# Reading mutations in a minibinder against a Caulobacter PilZ protein

The target was a PilZ domain-containing protein from Caulobacter, or possibly one domain of it. Its site combined a largely hydrophobic strand surface, an adjacent alanine-rich helix and nearby loops, with charged residues among them.

Target sequence: MVEPSGAERRAHPRMPAARKIYVVDDPRSWKCSLLDVAEKGARLSTAGSASPPDQFVFVDAGGRRVHLAQVVWRSGAEVGVQFLRTERIGPRAGGAAGALEIARKFAASPASDGPR

Starting minibinder, 77 residues: SPEEFTEEDMFALMSEYGFDKEEFEEFKRILEEADGDIDKFVELNQEFMRKAKKKHGLSSLKLFVLLFNIYFLYVNQ

Folding the sequences together gives this model.
Amino acid sequence: MVEPSGAERRAHPRMPAARKIYVVDDPRSWKCSLLDVAEKGARLSTAGSASPPDQFVFVDAGGRRVHLAQVVWRSGAEVGVQFLRTERIGPRAGGAAGALEIARKFAASPASDGPR
Amino acid sequence: SPEEFTEEDMFALMSEYGFDKEEFEEFKRILEEADGDIDKFVELNQEFMRKAKKKHGLSSLKLFVLLFNIYFLYVNQ
């Protein structure tokens, strides 16, 4: 029997094999498996790893994004998070100019970035 | 607009956050030692971030976005 997530399988590619993301809870960081990701949230497996805290920095190197993540539910070895803030990693407007723009944006932001 | 990310660009970007030349040279060594291995970069970068956060009072999110942005620019030239 197929265990479809048939609804989200419109012109459905196979669900990606779970890729790893980094949970960053300074000074610690570790990998968790990404089970599902959408624009505003994700579902993680913590099987074989530490559980994330209620708020943490979520680094998705494969997706080239960093999120400020808030845990919204926990169930066994699974954790659902909401992304409170998302930033892209890597070049945007071309090299140094783009990187500097991103850095200036973050330097101007208040130090109210959720996790410490 | 320039397509290259130079050492001068990296130093200017890190200087925006208050990093000095010694810290810049340390981070450059981390990039070189990691040699495009993201897992190794994450491991080496943790201590650098811990020291930087303590010295400069920067949030973990700001540091992570800054340093990973530099990392990806460095490896994707």

However plausible they seem, all structures and binding effects here were computed, not measured. Each mutant was made from the best design so far, called the parent. The first parent was the starting design, which had no reliable modelled position on the target.

## Q46F + K53V

Assessed for binding, Q46F + K53V was predicted to hold the target about as well as the parent. Both mutations replaced polar side chains in binder helix 3 with hydrophobic ones. The binder still had no settled placement, leaving no contacts to interpret, and neither mutation was kept.

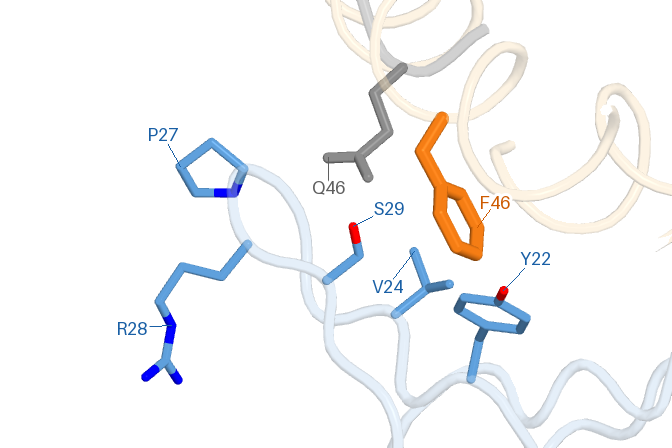
Q46F near target Y22, V24 and S29, with the old side chain gray, the new one orange and target residues blue. Throughout, dashed lines are the polar contacts of just the one model drawn; the discussion ignores those that don't recur across predictions.

## P2D + F5L

With P2D + F5L applied, binding was expected to stay about the same. These mutations added a negative charge and removed an aromatic ring at the start of binder helix 1. Docking remained uncertain, and the parent stayed.

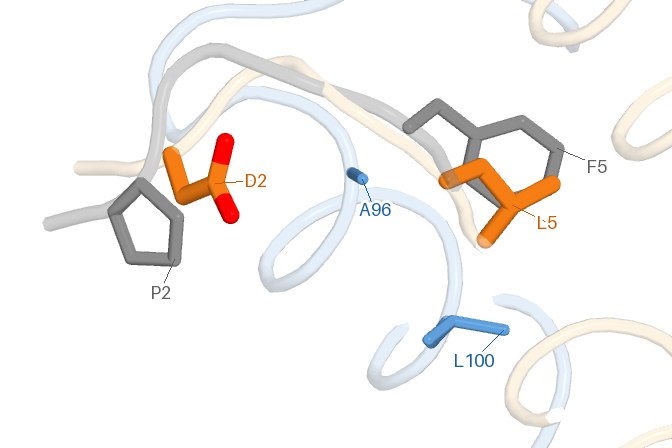
P2D and F5L, shown with target A96 and L100.

## L13M + K62N

Versus the parent, L13M + K62N was predicted to bind far better. A well-defined complex now appeared. In binder helix 1, the flexible M13 lay against target A99, L100 and A103. In helix 4, N62 rested on target F106 and hydrogen-bonded to its backbone. The mutations arrived together, so neither could take sole credit, and both entered the new parent.

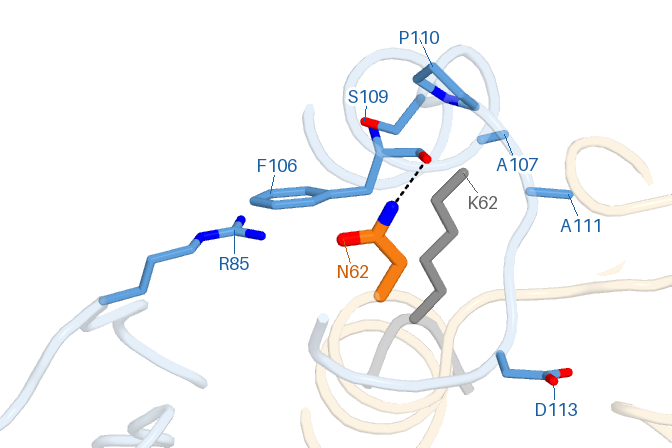
K62N near target R85, F106, A107 and S109.

## N69D

The modelled complex bearing N69D was likely far looser than the parent's. In binder helix 4, N69 had hydrogen-bonded to the backbone of target G90. Aspartate has a similar shape but is charged and lacks the amide's hydrogen-bond donor, which may explain why the mutant had no dependable placement. N69 stayed.

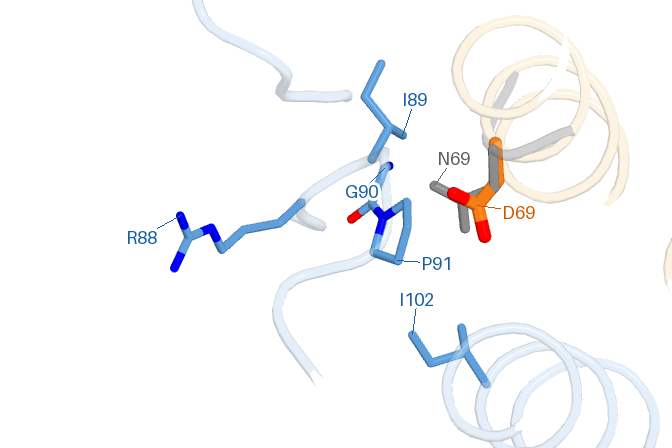
N69D laid onto the parent's pose, beside target I89, G90 and P91.

## E16W + D39E

The E16W + D39E mutant was computed to bind far less strongly than the parent. E16, in binder helix 1, had formed a salt bridge with target R104, while D39, in helix 3, had paired with target K31 and hydrogen-bonded to target Y22. The mutant no longer docked reliably and was dropped. Removing one acid, lengthening the other, or both could have been responsible.

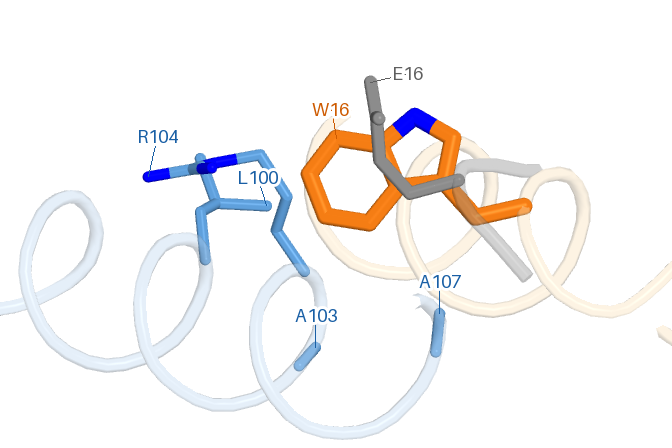
E16W beside target L100, A103, R104 and A107.

## F64M

When F64M was applied, predicted binding was essentially unchanged. In binder helix 4, methionine covered target V24 and V57 as phenylalanine had, suggesting that these valines did not require an aromatic partner. Binder L61 and V65 gained contacts with target V57 and V66, respectively, without a clear benefit, so the parent kept F64.

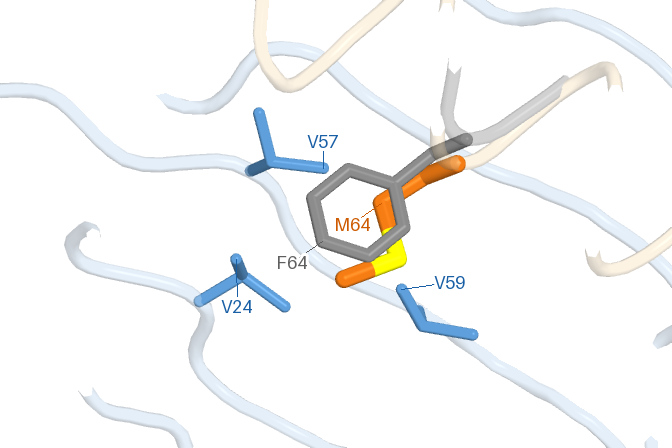
F64M against target V24, V57 and V59.

## D9N + F72R

Compared with the parent, D9N + F72R bound far worse in the prediction. D9, in binder helix 1, had touched target A96, and F72, in helix 4, had leaned on target I89. The mutant lost its defined placement and was discarded. Putting a charge against isoleucine was a plausible cause, although the effect of D9N could not be separated.

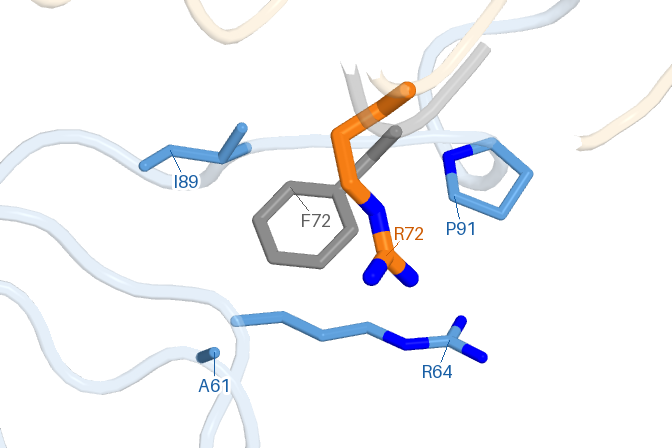
F72R near target A61, R64, I89 and P91.

## F68Y

The complex with F68Y was predicted to be much looser than the parent's. F68, in binder helix 4, had nestled against target V59 and I89, whereas the mutant could not be placed with confidence. Those nonpolar neighbours probably offered the added hydroxyl neither room nor a hydrogen-bond partner. F68 was retained.

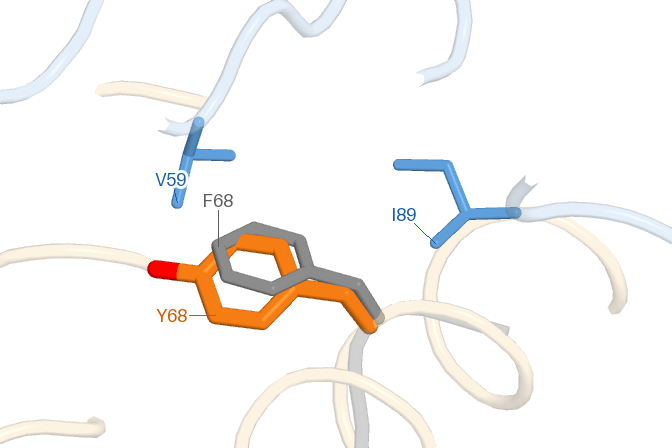
F68Y laid onto the parent's pose, with target V59 and I89.

## S60T

Assessed against the target, the S60T mutant was predicted to bind more strongly than the parent. S60, in binder helix 4, had made no consistent contact, but threonine reached target V57. Its extra methyl group probably supplied hydrophobic packing without giving up the hydroxyl. S60T was carried forward.

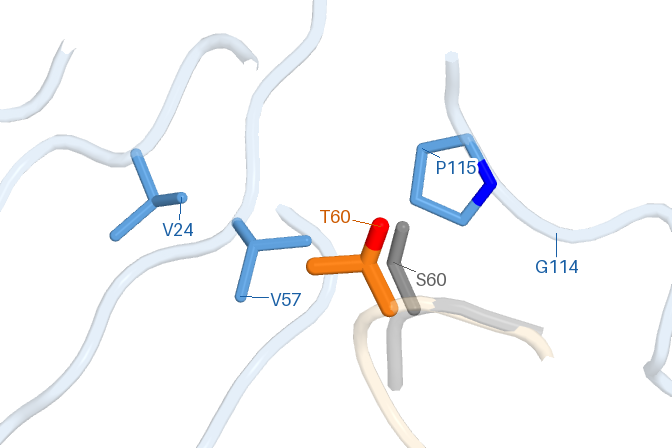
S60T near target V24, V57 and P115.

## N62K

With N62K applied, binding was expected to weaken. In this parent, binder N62 hydrogen-bonded to target R85 and touched F106. Lysine kept the F106 contact but bonded instead to the target backbone at A107 and S109.

Elsewhere, binder V65 and N76 gained contacts with target V66 and P91, while binder L61 and F64 lost theirs with target L68 and V57. The lost packing may have outweighed the gains. The parent kept N62.

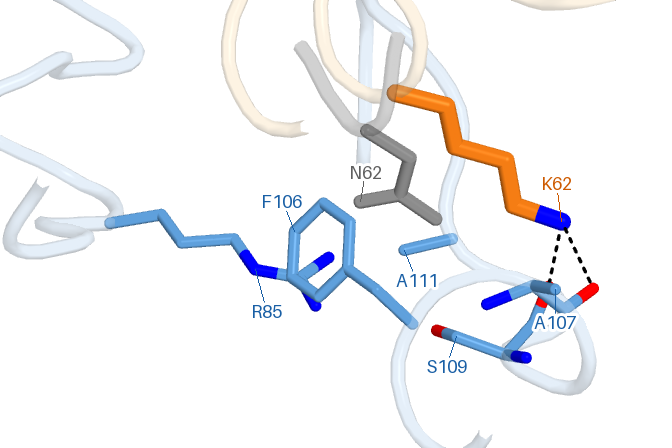
N62K among target R85, F106, A107 and S109.

## D9R

Versus the parent, D9R was computed to bind far worse. Binder D9 had sat against target A96, and with arginine there no reliable complex emerged. Such a close approach to alanine may have left too little space for a long side chain, though the reversed charge could also have mattered. The mutation was dropped.

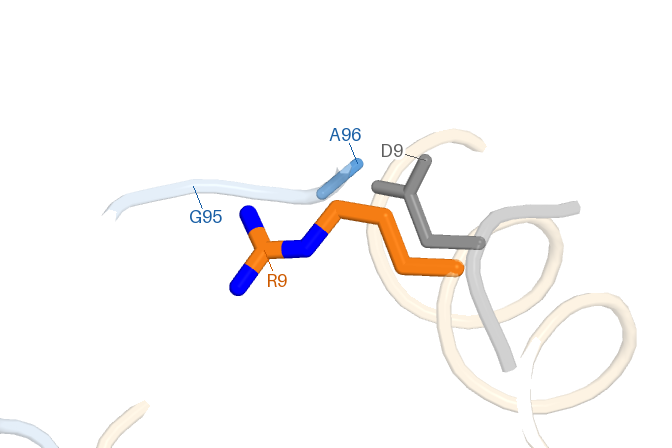
D9R beside target G95 and A96.

## N62K + F64M

The modelled complex bearing N62K + F64M was likely tighter than the parent's. Binder K62 again traded the bond to target R85 for backbone bonds at A107 and S109, while binder M64 preserved the packing against target V24, V57 and V59. Among other shifts, binder T60 reached target V24, and binder Q46 lost a hydrogen bond to target S29.

Alone, N62K had lowered predicted binding, and F64M had been neutral in an earlier parent. Flexible methionine perhaps accommodated the lysine's arrangement, keeping the V57 contact that phenylalanine had lost. Both mutations were carried forward.

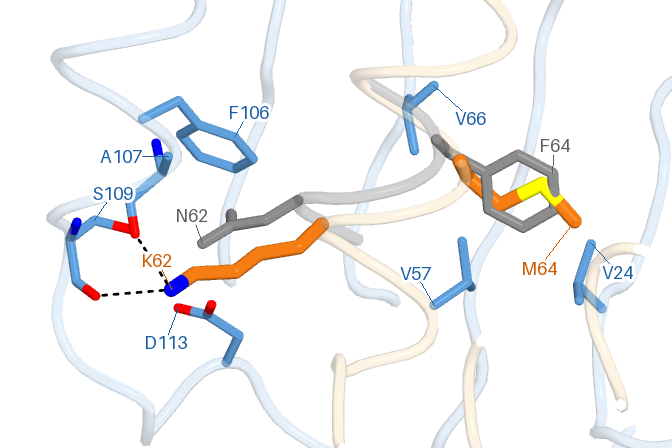
N62K + F64M with target V24, V57, F106, A107 and S109.

## N69F

The N69F mutant was predicted to bind far less strongly than the parent. The ring kept contact with target I89 and reached A99 and I102, but the hydrogen bond to target G90 disappeared, and binder N76 left target P91. Extra hydrophobic contact apparently could not replace a well-placed backbone bond, and N69 stayed.

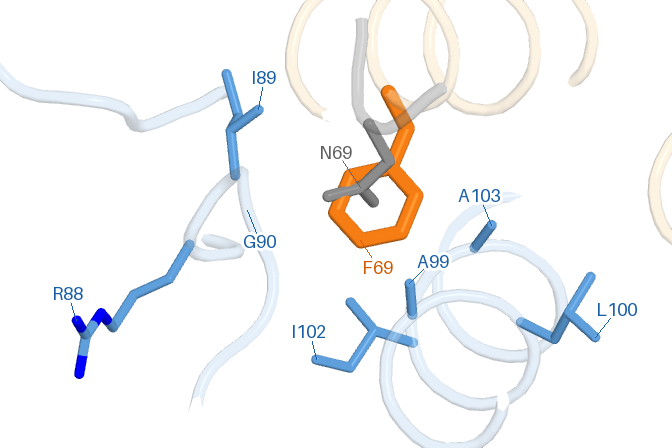
N69F among target I89, G90, A99 and I102.

## D9T

When D9T was applied, modelled binding strengthened. Threonine touched target A96 as aspartate had, and a small, uncharged side chain plausibly suited that nonpolar spot better. Binder Y17 also gained a backbone hydrogen bond at target A107, and binder M64 reached target V66, although binder L73 and N76 lost contact with target P91. This mutant became the parent.

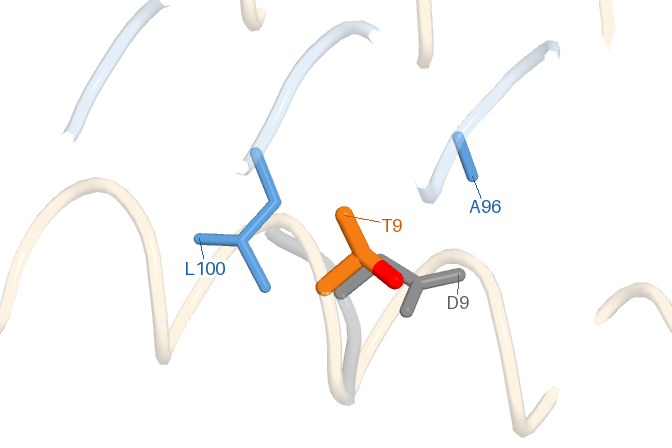
D9T beside target A96 and L100.

## V65Y

Relative to the parent, V65Y was predicted to bind far worse. V65, in binder helix 4, had fitted against target V66, E87 and F106, and tyrosine exchanged V66 for I89. Its bulk probably disturbed the wider fit: despite some new contacts, binder M13 lost target A99, binder M64 lost target V66, and binder Y17 switched its bond from target A107 to A103. V65 was kept.

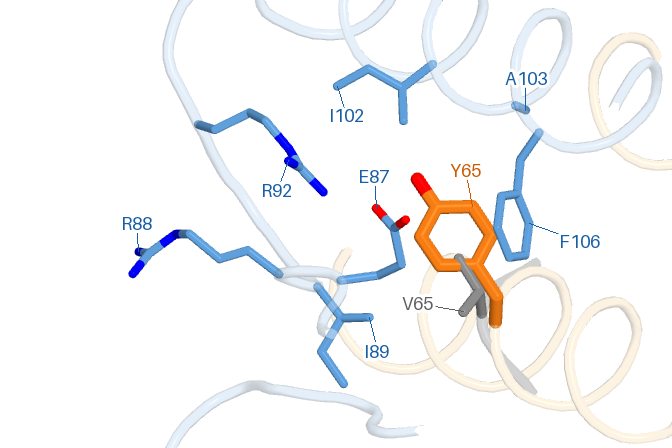
V65Y near target E87, I89 and F106.

## D39K

The complex carrying D39K was computed to be much looser than the parent's. Binder D39's hydrogen bond to target Y22 and salt bridge with K31 both vanished, and the new lysine placed its positive charge near K31. Turning attraction into repulsion was the likely cause, and D39 stayed.

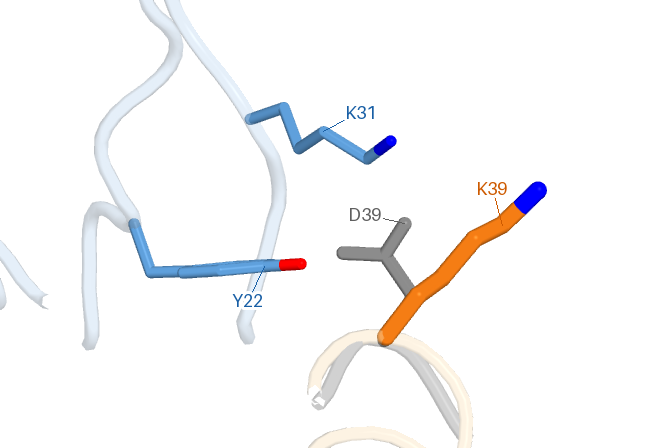
D39K with target Y22 and K31.

## E16D + V42A

Assessed for binding, E16D + V42A was predicted to hold less strongly than the parent. Binder D16 still paired with target R104, and A42, in binder helix 3, still touched target Y22, so the direct contacts did not explain the decline. The shorter side chains may have shifted the fit, since binder M13 and F68 lost target A99 and I89, respectively. Neither mutation was isolated, and neither was kept.

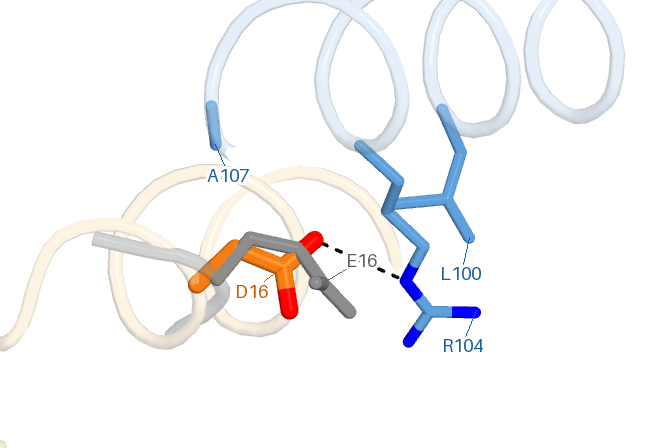
E16D near target L100, R104 and A107.

## T9V + N69T

With T9V + N69T applied, binding was expected to weaken sharply. Binder V9 retained the contact with target A96, but T69 only grazed target R88 and I89 and lacked the bond to G90. Binder F72 also lost target G90, and binder Y17 its bond to target A107. The other position 69 mutants pointed to N69T as a cause, though T9V may have contributed. The parent stayed.

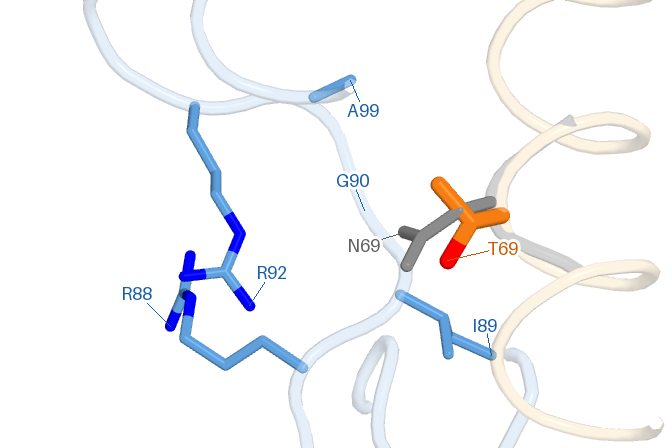
N69T beside target R88, I89 and G90.

## The best design and what the target favoured

The best design overall was the D9T mutant, predicted to bind far better than the start. It carried D9T + L13M + S60T + F64M, with position 62 back at its original lysine.

Final sequence: SPEEFTEETMFAMMSEYGFDKEEFEEFKRILEEADGDIDKFVELNQEFMRKAKKKHGLSTLKLMVLLFNIYFLYVNQ

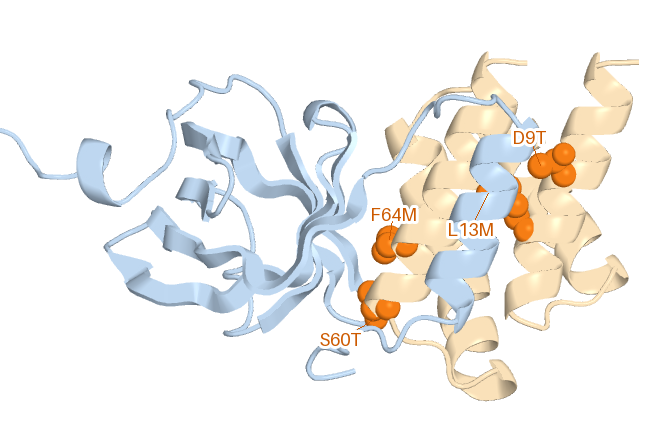
The whole final complex, with the target pale blue, the binder pale orange and side chains that differ from the start as orange spheres.

Along the target's helix, the predictions favoured a small, neutral threonine at binder position 9, with M13 covering target A99, L100 and A103. On the strands and neighbouring I89, they favoured close packing from binder helix 4: T60, flexible M64, compact V65, and the nonpolar rings of F68 and F72.

The preferred polar anchors were binder N69 at the backbone of target G90 and binder D39 at target Y22 and K31. Binder E16 and K53 added salt bridges to target R104 and D26, though neither was mutated alone. Binder K62 was favoured over asparagine only alongside M64.

The predictions argued against arginine at binder position 9, a positive charge at 39, a bulky ring at 65, a hydroxyl at 68, and every replacement tried for N69.